The target is a DUF3795 domain-containing protein from Muribaculaceae, or possibly one domain of it. The site lies in its C-terminal portion, where strands and loops present a mix of aromatic, aliphatic and basic side chains.

Target sequence: MEKKDCAAGANCCLECGEPLSGRCDKKFCGDYCRNAYNNRLHVSERRLMEGVNRKLAKNHKVLEKAAGPWSRLSELEKEGFAKSFFTGCRGYGICRTYECYDIRYRIAFGYLMKL

The binder is a nanobody (VHH) that starts as: QVQLVESGGGSVQPGGSLRLSCVVSGYILSVAAVGWFRQVPGKGLEWVSGIWRADGITYYADSVKGRFTISQDNAKNTVYLQMNSLKPEDTAMYYCAAAADGPYDGSYKDYWGKGTQVTVSS

This is the structural model for those sequences.
């Protein structure tokens, strides 16, 4: 069944587009459309969170593979390290200790230093 | 505002020792870390060692581990690099640098000394 176009000025279901009758604040023709609409919003939120978590997971993998306690930040970035993504930080300026899950590190002199 | 003065360079024979000093002055409360770097003519700047001021944690390049020791004397605002078992390939201009507290975005400002020459010749 194809979606109907809602007439100009009519109150229409946010999911299926059918004209609505009754209260002026009515948003859905029934429970099915309300649930479908809300489910699509939750998928959008989940995709946002998954996007951030992919960055964090990539950072964690790059940090795990780093050979020594000191690594050039530019080389880590070539491997996919995104320095804006971390799970926590404490301290100020260059003394700031970053966390990517279980890995703690600092950045100074163009280097990343695992603690 | 932060100033760094190196000293202690000179000439030694292979196997010898030198101790470099880096005196930090000016706005020292903003200095979080001090590092030593070196430059051989015809090559880029090479990181040698570093020390975090607050907790004293030290780091070394693989080429100097076991031979060089970085330390600090907070009462004198001085960072030392003890260089033992020196090799001809350690010949370079040695610079100290201070990483000072930057904006809250994790950036910092580097301050550099003028350098001190170390020459290891047979």
């Amino acid at each position: 069944m194809e979606k109907k176009d809602c007439a100009a000025g009519a109150n229409c279901c946010l999911e299926c587009g059918e004209p609505l009758s009754g209260r002026c604040d009515k948003k859905f023709c029934g429970d099915y459309c309300r649930n479908a609409y809300n489910n699509r919003l939750h998928v959008s939120e989940r995709r946002l969170m998954e996007g951030v978590n992919r960055k964090l997971a990539k950072n964690h993998k790059v940090l795990e593979k780093a050979a020594g306690p000191w690594s050039r930040l530019s080389e880590l970035e070539k491997e996919g390290f995104a320095k804006s993504f971390f799970t926590g930080c404490r301290g100020y300026g260059i003394c700031r200790t970053y966390e990517c899950y279980d890995i703690r590190y600092r950045i100074a002199f163009g280097y990343l230093m695992k603690l | 505002q932060v100033q760094l003065v190196e000293s202690g360079g000179g000439s030694v024979q292979p196997g010898g020792s030198l101790r470099l000093s880096c005196v930090v002055s000016g706005y020292i409360l903003s200095v979080a870390a001090v590092g030593w770097f070196r430059q051989v003519p015809g090559k880029g700047l090479e990181w040698v060692s570093g020390i975090w001021r607050a907790d004293g944690i030290t780091y070394y390049a693989d080429s100097v581990k076991g031979r060089f020791t970085i330390s600090q004397d907070n009462a004198k605002n001085t960072v030392y690099l003890q260089m033992n078992s020196l090799k001809p390939e350690d010949t370079a201009m040695y610079y100290c640098a201070a990483a000072a507290d930057g904006p809250y975005d994790g950036s910092y400002k580097d301050y550099w000394g003028k350098g001190t020459q170390v020459t290891v010749s047979s």

Numbering is sequential along each chain and follows no antibody scheme. Nothing here is measured: all structures and outcomes are computed predictions. Each round applies swaps to the baseline, the best design so far.

## Round 1: A99P

A99P replaces a CDR3 alanine that rests against target Ile94 and Phe109. If it is introduced, binding is predicted to weaken sharply, and the swap is dropped. No reliable pose emerges, but proline may distort the backbone beside these hydrophobic residues.

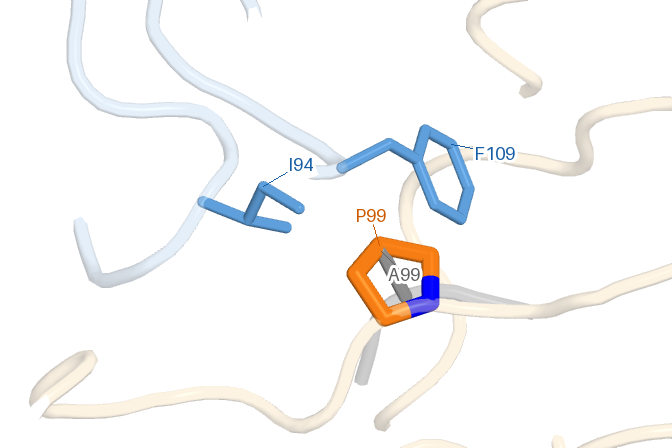
A99P is overlaid on the earlier pose near Ile94 and Phe109, with the old side chain gray, the new one orange and target residues blue. Dashes in these pictures mark polar contacts in a single prediction; only those that persist from model to model count as bonds in the text.

## Round 2: V34I+G35Y+D55E+Y59D

Binder Val34 and Gly35 graze target Phe109, and binder Asp55 forms a salt bridge with target Arg106. Binder Tyr59 contacts target Met113 and hydrogen-bonds to the Lys114 backbone. The variant's predicted engagement fades greatly, so the baseline stays. Its placement is uncertain; crowding at position 35 or charge beside Met113 could be responsible.

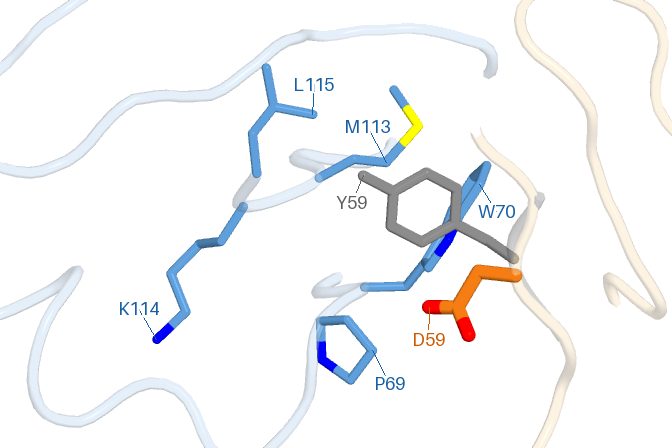
Y59D is overlaid on the earlier pose near target Trp70, Met113 and Lys114.

## Round 3: W52Y+G102L+S107Y

Binder Trp52 lies against target Ile94, Arg106, Ala108 and Met113. In CDR3, Gly102 skims target Gly93 and Ser107 makes no lasting contact. Predicted affinity after these swaps stands below that of the baseline, which is retained. The pose is unresolved; tyrosine may cover less surface than tryptophan, though no swap is isolated.

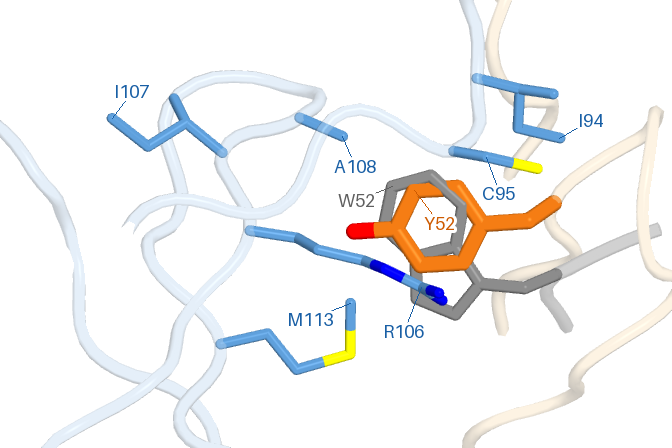
W52Y is shown with target Ile94, Arg106, Ala108 and Met113.

## Round 4: D55P

This swap removes the CDR2 aspartate paired with target Arg106. With D55P in place, the target is predicted to be engaged worse than by the baseline, and the swap is discarded. No dependable pose results, but lost charge and a constrained loop are both plausible causes.

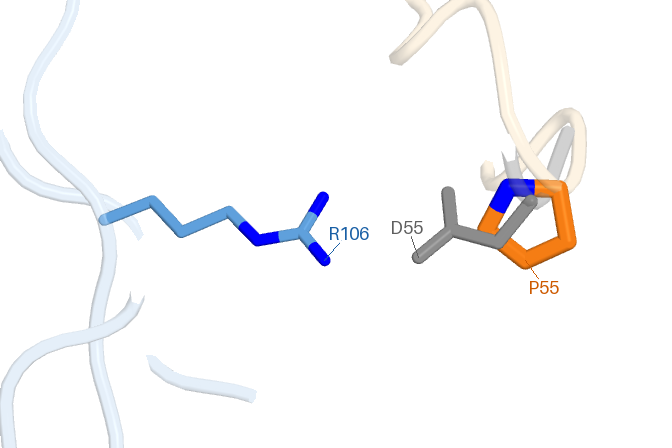
D55P is shown with target Arg106.

## Round 5: A32K+A33L+Y108H

In CDR1, Ala32 and Ala33 only brush target Ile94 and Phe109, respectively. Binder Tyr108 contacts target Ile94 and Ala108 and hydrogen-bonds to the backbone of Phe109 and Gly110. If these swaps are introduced, binding is predicted to improve, and the variant becomes the baseline.

Binder Lys32 now lies along target Ile94 and Cys95, binder Leu33 meets target Trp70, Phe109 and Met113, and binder His108 retains only Ile94. The pose shifts, adding hydrogen bonds from the binder's Leu45 backbone to target Arg72 and from binder Asp101 to the target's Ile94 backbone. Binder Asp55 loses its salt bridge, and Tyr59 leaves target Met113. Fuller CDR1 packing may outweigh these losses, but the swaps are not separated.

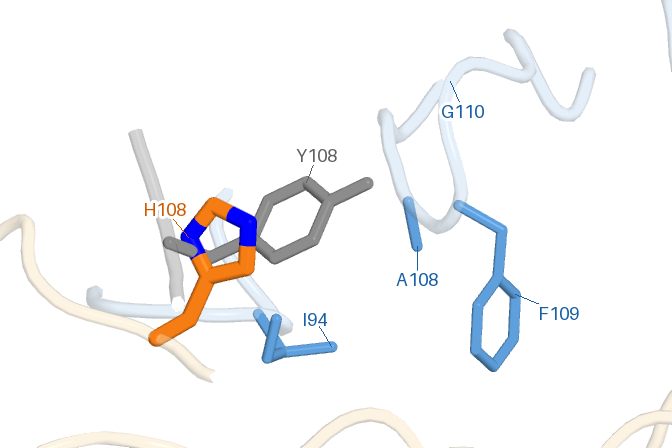
Y108H is shown with target Ile94, Ala108, Phe109 and Gly110.

## Round 6: D55E

Binder Asp55 has no stable partner in the shifted pose. The D55E variant's predicted engagement intensifies greatly, and it becomes the baseline. Glu55 restores the salt bridge to target Arg106, and binder Tyr59 returns to target Met113. The extra methylene probably lets the carboxylate reach the arginine more comfortably.

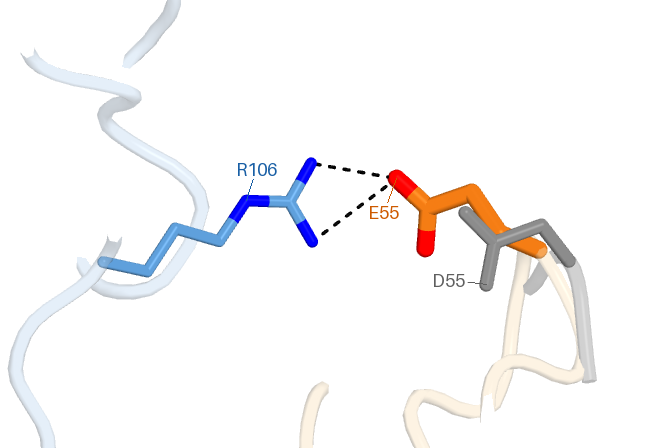
D55E is shown with target Arg106.

## Round 7: W52L+Y59P+A97V+P103F

Binder Trp52 covers target Ile94, Cys95, Arg106 and Met113, while binder Tyr59 covers target Pro69, Trp70 and Met113 and bonds to the Lys114 backbone. In CDR3, Ala97 touches target Phe109 and Pro103 has no regular partner. Predicted affinity falls far below that of the baseline, which stays. No pose is established, but losing both aromatic side chains may strip away much of the packing.

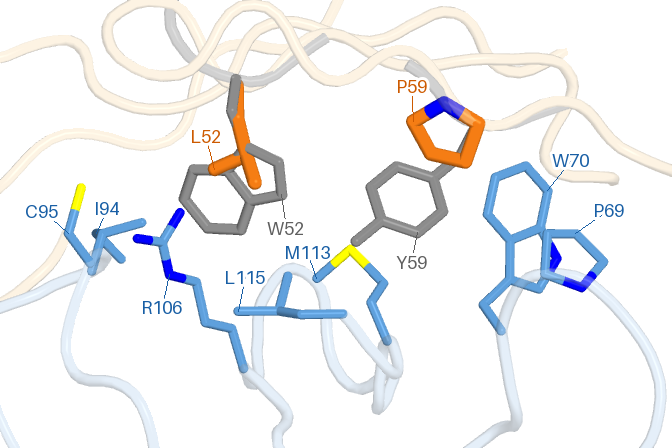
W52L+Y59P is overlaid on the earlier pose near target Trp70, Ile94, Arg106 and Met113.

## Round 8: L33D+A97I+D105E

Binder Leu33 and Ala97 both meet target Phe109, with Leu33 also reaching target Met113. Binder Asp105 contacts target Tyr92 and pairs with Arg96. With these swaps in place, modelled engagement is far worse, and none is kept. Without a trustworthy pose, charge or excess bulk beside Phe109 is only a possible explanation.

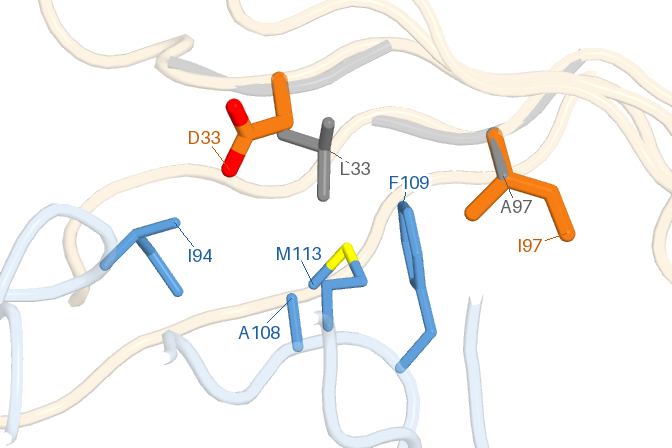
L33D+A97I is overlaid on the earlier pose near target Phe109 and Met113.

## Round 9: I28T

Ile28, in CDR1, has no persistent target contact. If I28T is introduced, binding is expected to stay about the same, and the baseline is unchanged. Threonine also finds no partner, which probably explains the tolerance.

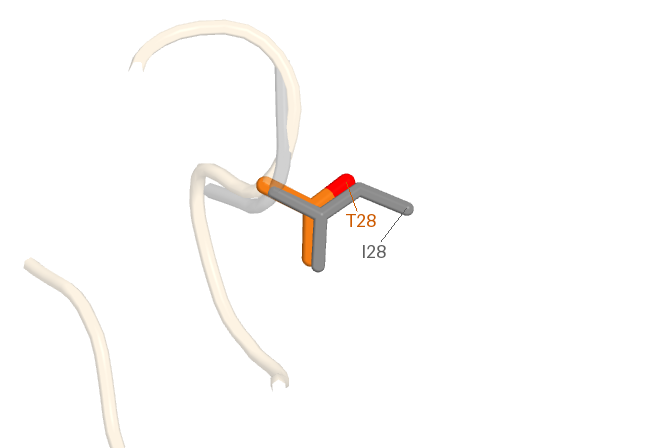
I28T is shown with no target residue near enough to draw.

## Round 10: I28T+E55D+G102L

Binder Ile28 is off the interface, Glu55 pairs with target Arg106, and Gly102 grazes target Tyr92. The variant's predicted engagement fades, and it is set aside.

Binder Asp55 keeps the salt bridge, while Thr28 and Leu102 make no lasting contact. Binder Asp101 gains packing on target Gly93, but binder Ala61 leaves target Trp70 and binder Asp105 releases target Arg96. Rounds 6 and 9 point toward the shorter acid as a cause, although G102L may contribute.

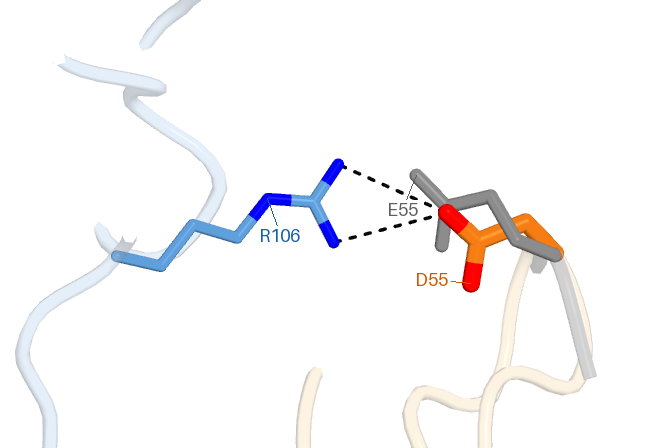
E55D is shown with target Arg106.

## Round 11: H108Y

His108, in CDR3, rests on target Ile94. Predicted affinity after H108Y stands level with that of the baseline, so histidine stays. The tyrosine reaches target Gly93 as well as Ile94. Elsewhere, binder Tyr60 and Trp112 gain contacts while Trp52 and Ala61 lose some, changes that may cancel out.

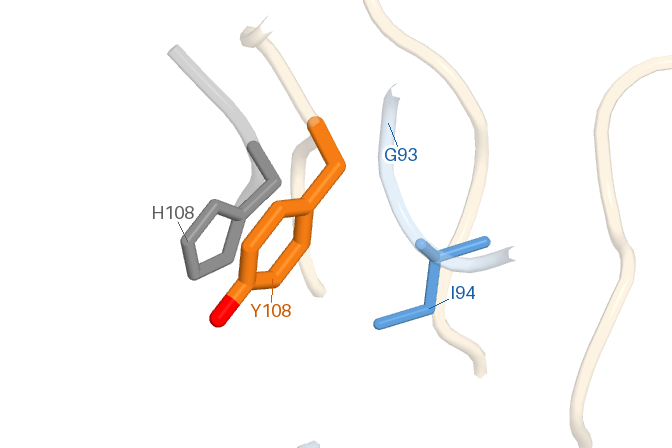
H108Y is shown with target Gly93 and Ile94.

## Round 12: Y59L

Binder Tyr59 spans target Pro69, Trp70 and Met113 and bonds to the Lys114 backbone. With Y59L in place, the target is predicted to be engaged about as well as by the baseline, which is retained. Leucine keeps only Trp70 and Met113, and binder Leu33 loses target Met113. Hydrophobic cover here apparently matters more than the hydrogen bond.

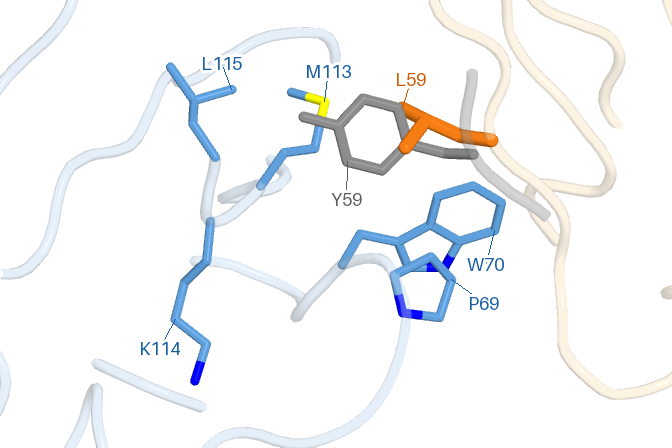
Y59L is shown with target Pro69, Trp70, Met113 and Lys114.

## Round 13: Y59Q+A100T+D101Y+D105E

Binder Tyr59 covers the patch around target Met113. In CDR3, Ala100 brushes target Ile94, Asp101 bonds to that residue's backbone, and Asp105 engages target Tyr92 and Arg96. If these swaps are introduced, binding is predicted to weaken greatly, and all are dropped. No clear pose explains the loss, which could reflect poorer hydrophobic packing or disrupted CDR3 polar contacts.

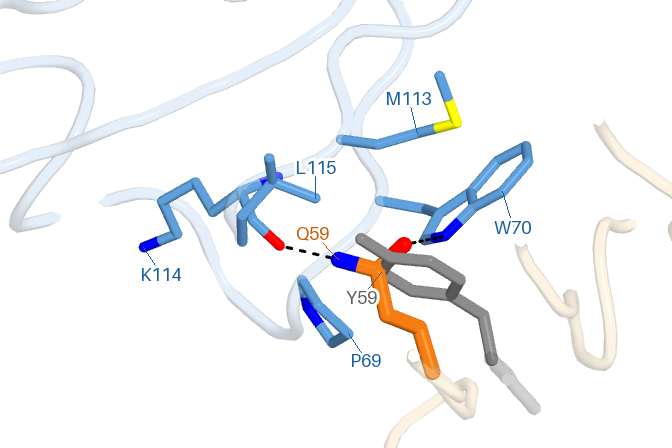
Y59Q is shown with target Pro69, Trp70, Met113 and Lys114.

## Round 14: D101N+G106D+H108Y+D110N

In CDR3, Asp101 bonds to the target's Ile94 backbone, Gly106 has no stable contact, His108 touches target Ile94, and Asp110 lies on target Phe109. The variant's predicted engagement intensifies, making it the baseline.

Binder Asp106 bonds to the target's Gly93 backbone and takes over the salt bridge to target Arg96 from binder Asp105. Binder Asn101 keeps its hydrogen bond and adds target Tyr92 and Gly93; Tyr108 adds target Gly93, and Asn110 stays on target Phe109. Framework Trp47, Tyr60 and Trp112 also gain contacts. Since H108Y alone is neutral, the relocated salt bridge or reduced charge near hydrophobic residues may explain the gain.

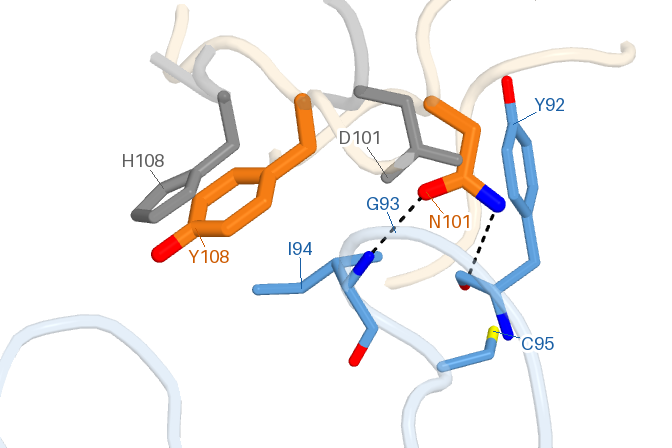
D101N+H108Y is shown with target Tyr92, Gly93, Ile94 and Cys95.

## Round 15: S107F

Ser107, in CDR3, only skims target Gly93. Predicted affinity after S107F stands level with that of the baseline, so serine stays. Phenylalanine makes the same glancing contact, suggesting that its ring finds little to pack against. Hydrogen bonding to Gly93 passes from binder Asp106 to the backbone of binder Asp105.

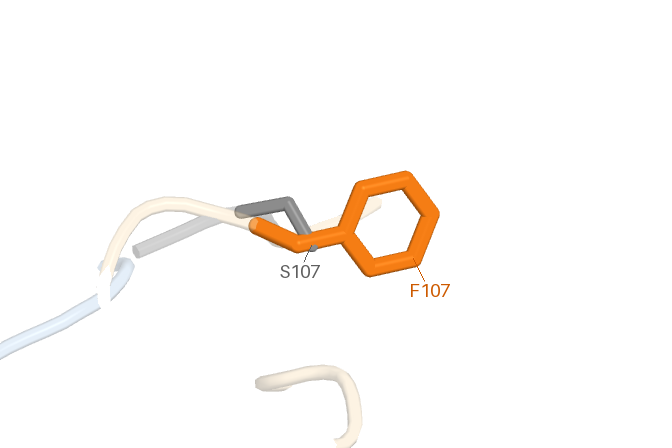
S107F is shown with no target residue near enough to draw.

## Round 16: I28T+N101D+G102L+K109E

Binder Asn101 contacts target Tyr92, Gly93 and the Ile94 backbone, whereas binder Ile28, Gly102 and Lys109 lack regular partners. With these swaps in place, modelled engagement roughly matches that of the baseline, which is kept. Asp101 retains only the hydrogen bond, the other new residues remain off the interface, and binder Trp52 gains target Cys95. Either amide or acid seems adequate at position 101.

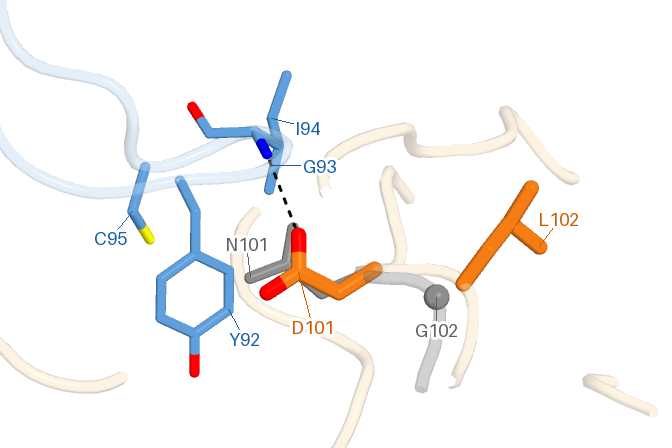
N101D+G102L is shown with target Tyr92, Gly93, Ile94 and Cys95.

## Round 17: K32F+Y59Q+D105M+D106Y

Binder Lys32 lies on target Ile94 and Cys95, and Tyr59 on target Pro69, Trp70 and Met113. Binder Asp105 grazes target Tyr92, while Asp106 holds target Gly93 and Arg96. If these swaps are introduced, binding is predicted to weaken sharply, and the baseline stays.

Binder Phe32 preserves the lysine's contacts, and Gln59 adds a hydrogen bond to target Trp70 but loses Met113. Binder Met105 and Tyr106 merely brush the target. Despite some gains elsewhere, framework Trp47 loses target Ala108, Phe109 and Met113. The missing salt bridge and thinner hydrophobic packing probably both contribute.

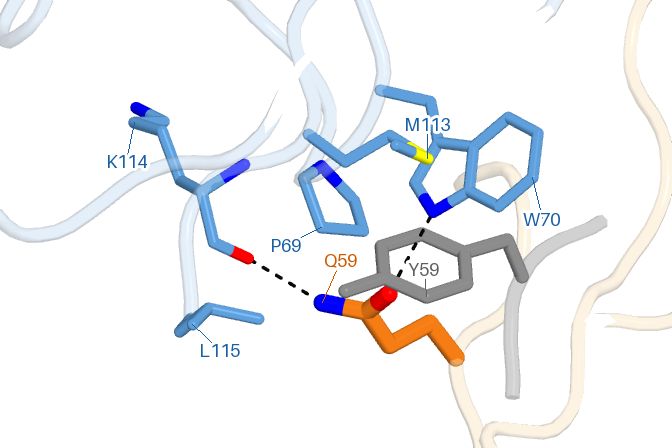
Y59Q is shown with target Pro69, Trp70, Met113 and Lys114.

## The final design and what the predictions favor

The best design is the round 14 variant, with predicted binding far better than at the start. It carries A32K+A33L+D55E+D101N+G106D+D110N, position 108 having returned to tyrosine.

Final sequence: QVQLVESGGGSVQPGGSLRLSCVVSGYILSVKLVGWFRQVPGKGLEWVSGIWRAEGITYYADSVKGRFTISQDNAKNTVYLQMNSLKPEDTAMYYCAAAANGPYDDSYKNYWGKGTQVTVSS

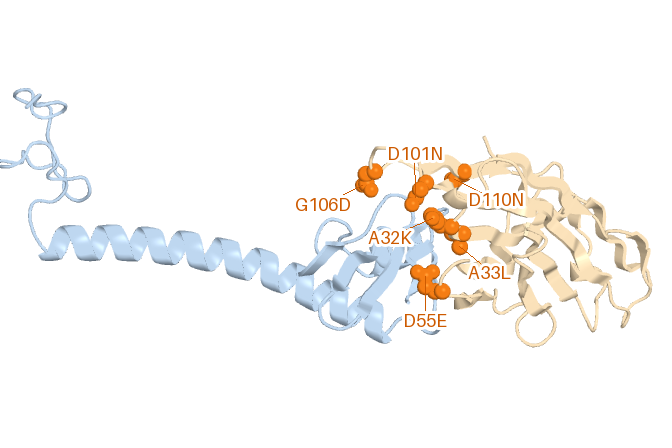
The final complex shows the target in pale blue, the binder in pale orange and side chains that differ from the start as orange spheres.

The predictions favor broad nonpolar cover of target Trp70, Ile94, Phe109 and Met113. The binder supplies it through Leu33, Trp52, Tyr59, Tyr108 and the long side chain of Lys32, supported by framework Phe37, Trp47 and Trp112. Leucine serves about as well at position 59, as does histidine at 108, while small alanines at 97 and 99 fit against target Phe109.

Around this core, the predictions favor acids facing the target's arginines. Binder Glu55 opposite target Arg106 has the clearest support from a single swap. Binder Asp106 opposite target Arg96 and a neutral Asn110 are supported only in combination, and asparagine or aspartate at 101 provides a bond to the target's Ile94 backbone.

The predictions disfavor proline at binder positions 55 and 99. Combined swaps also suggest avoiding charge at 33, polar residues or proline at 59, smaller side chains at 52, bulk at 35 or 97, and leaving target Arg96 without an acidic partner.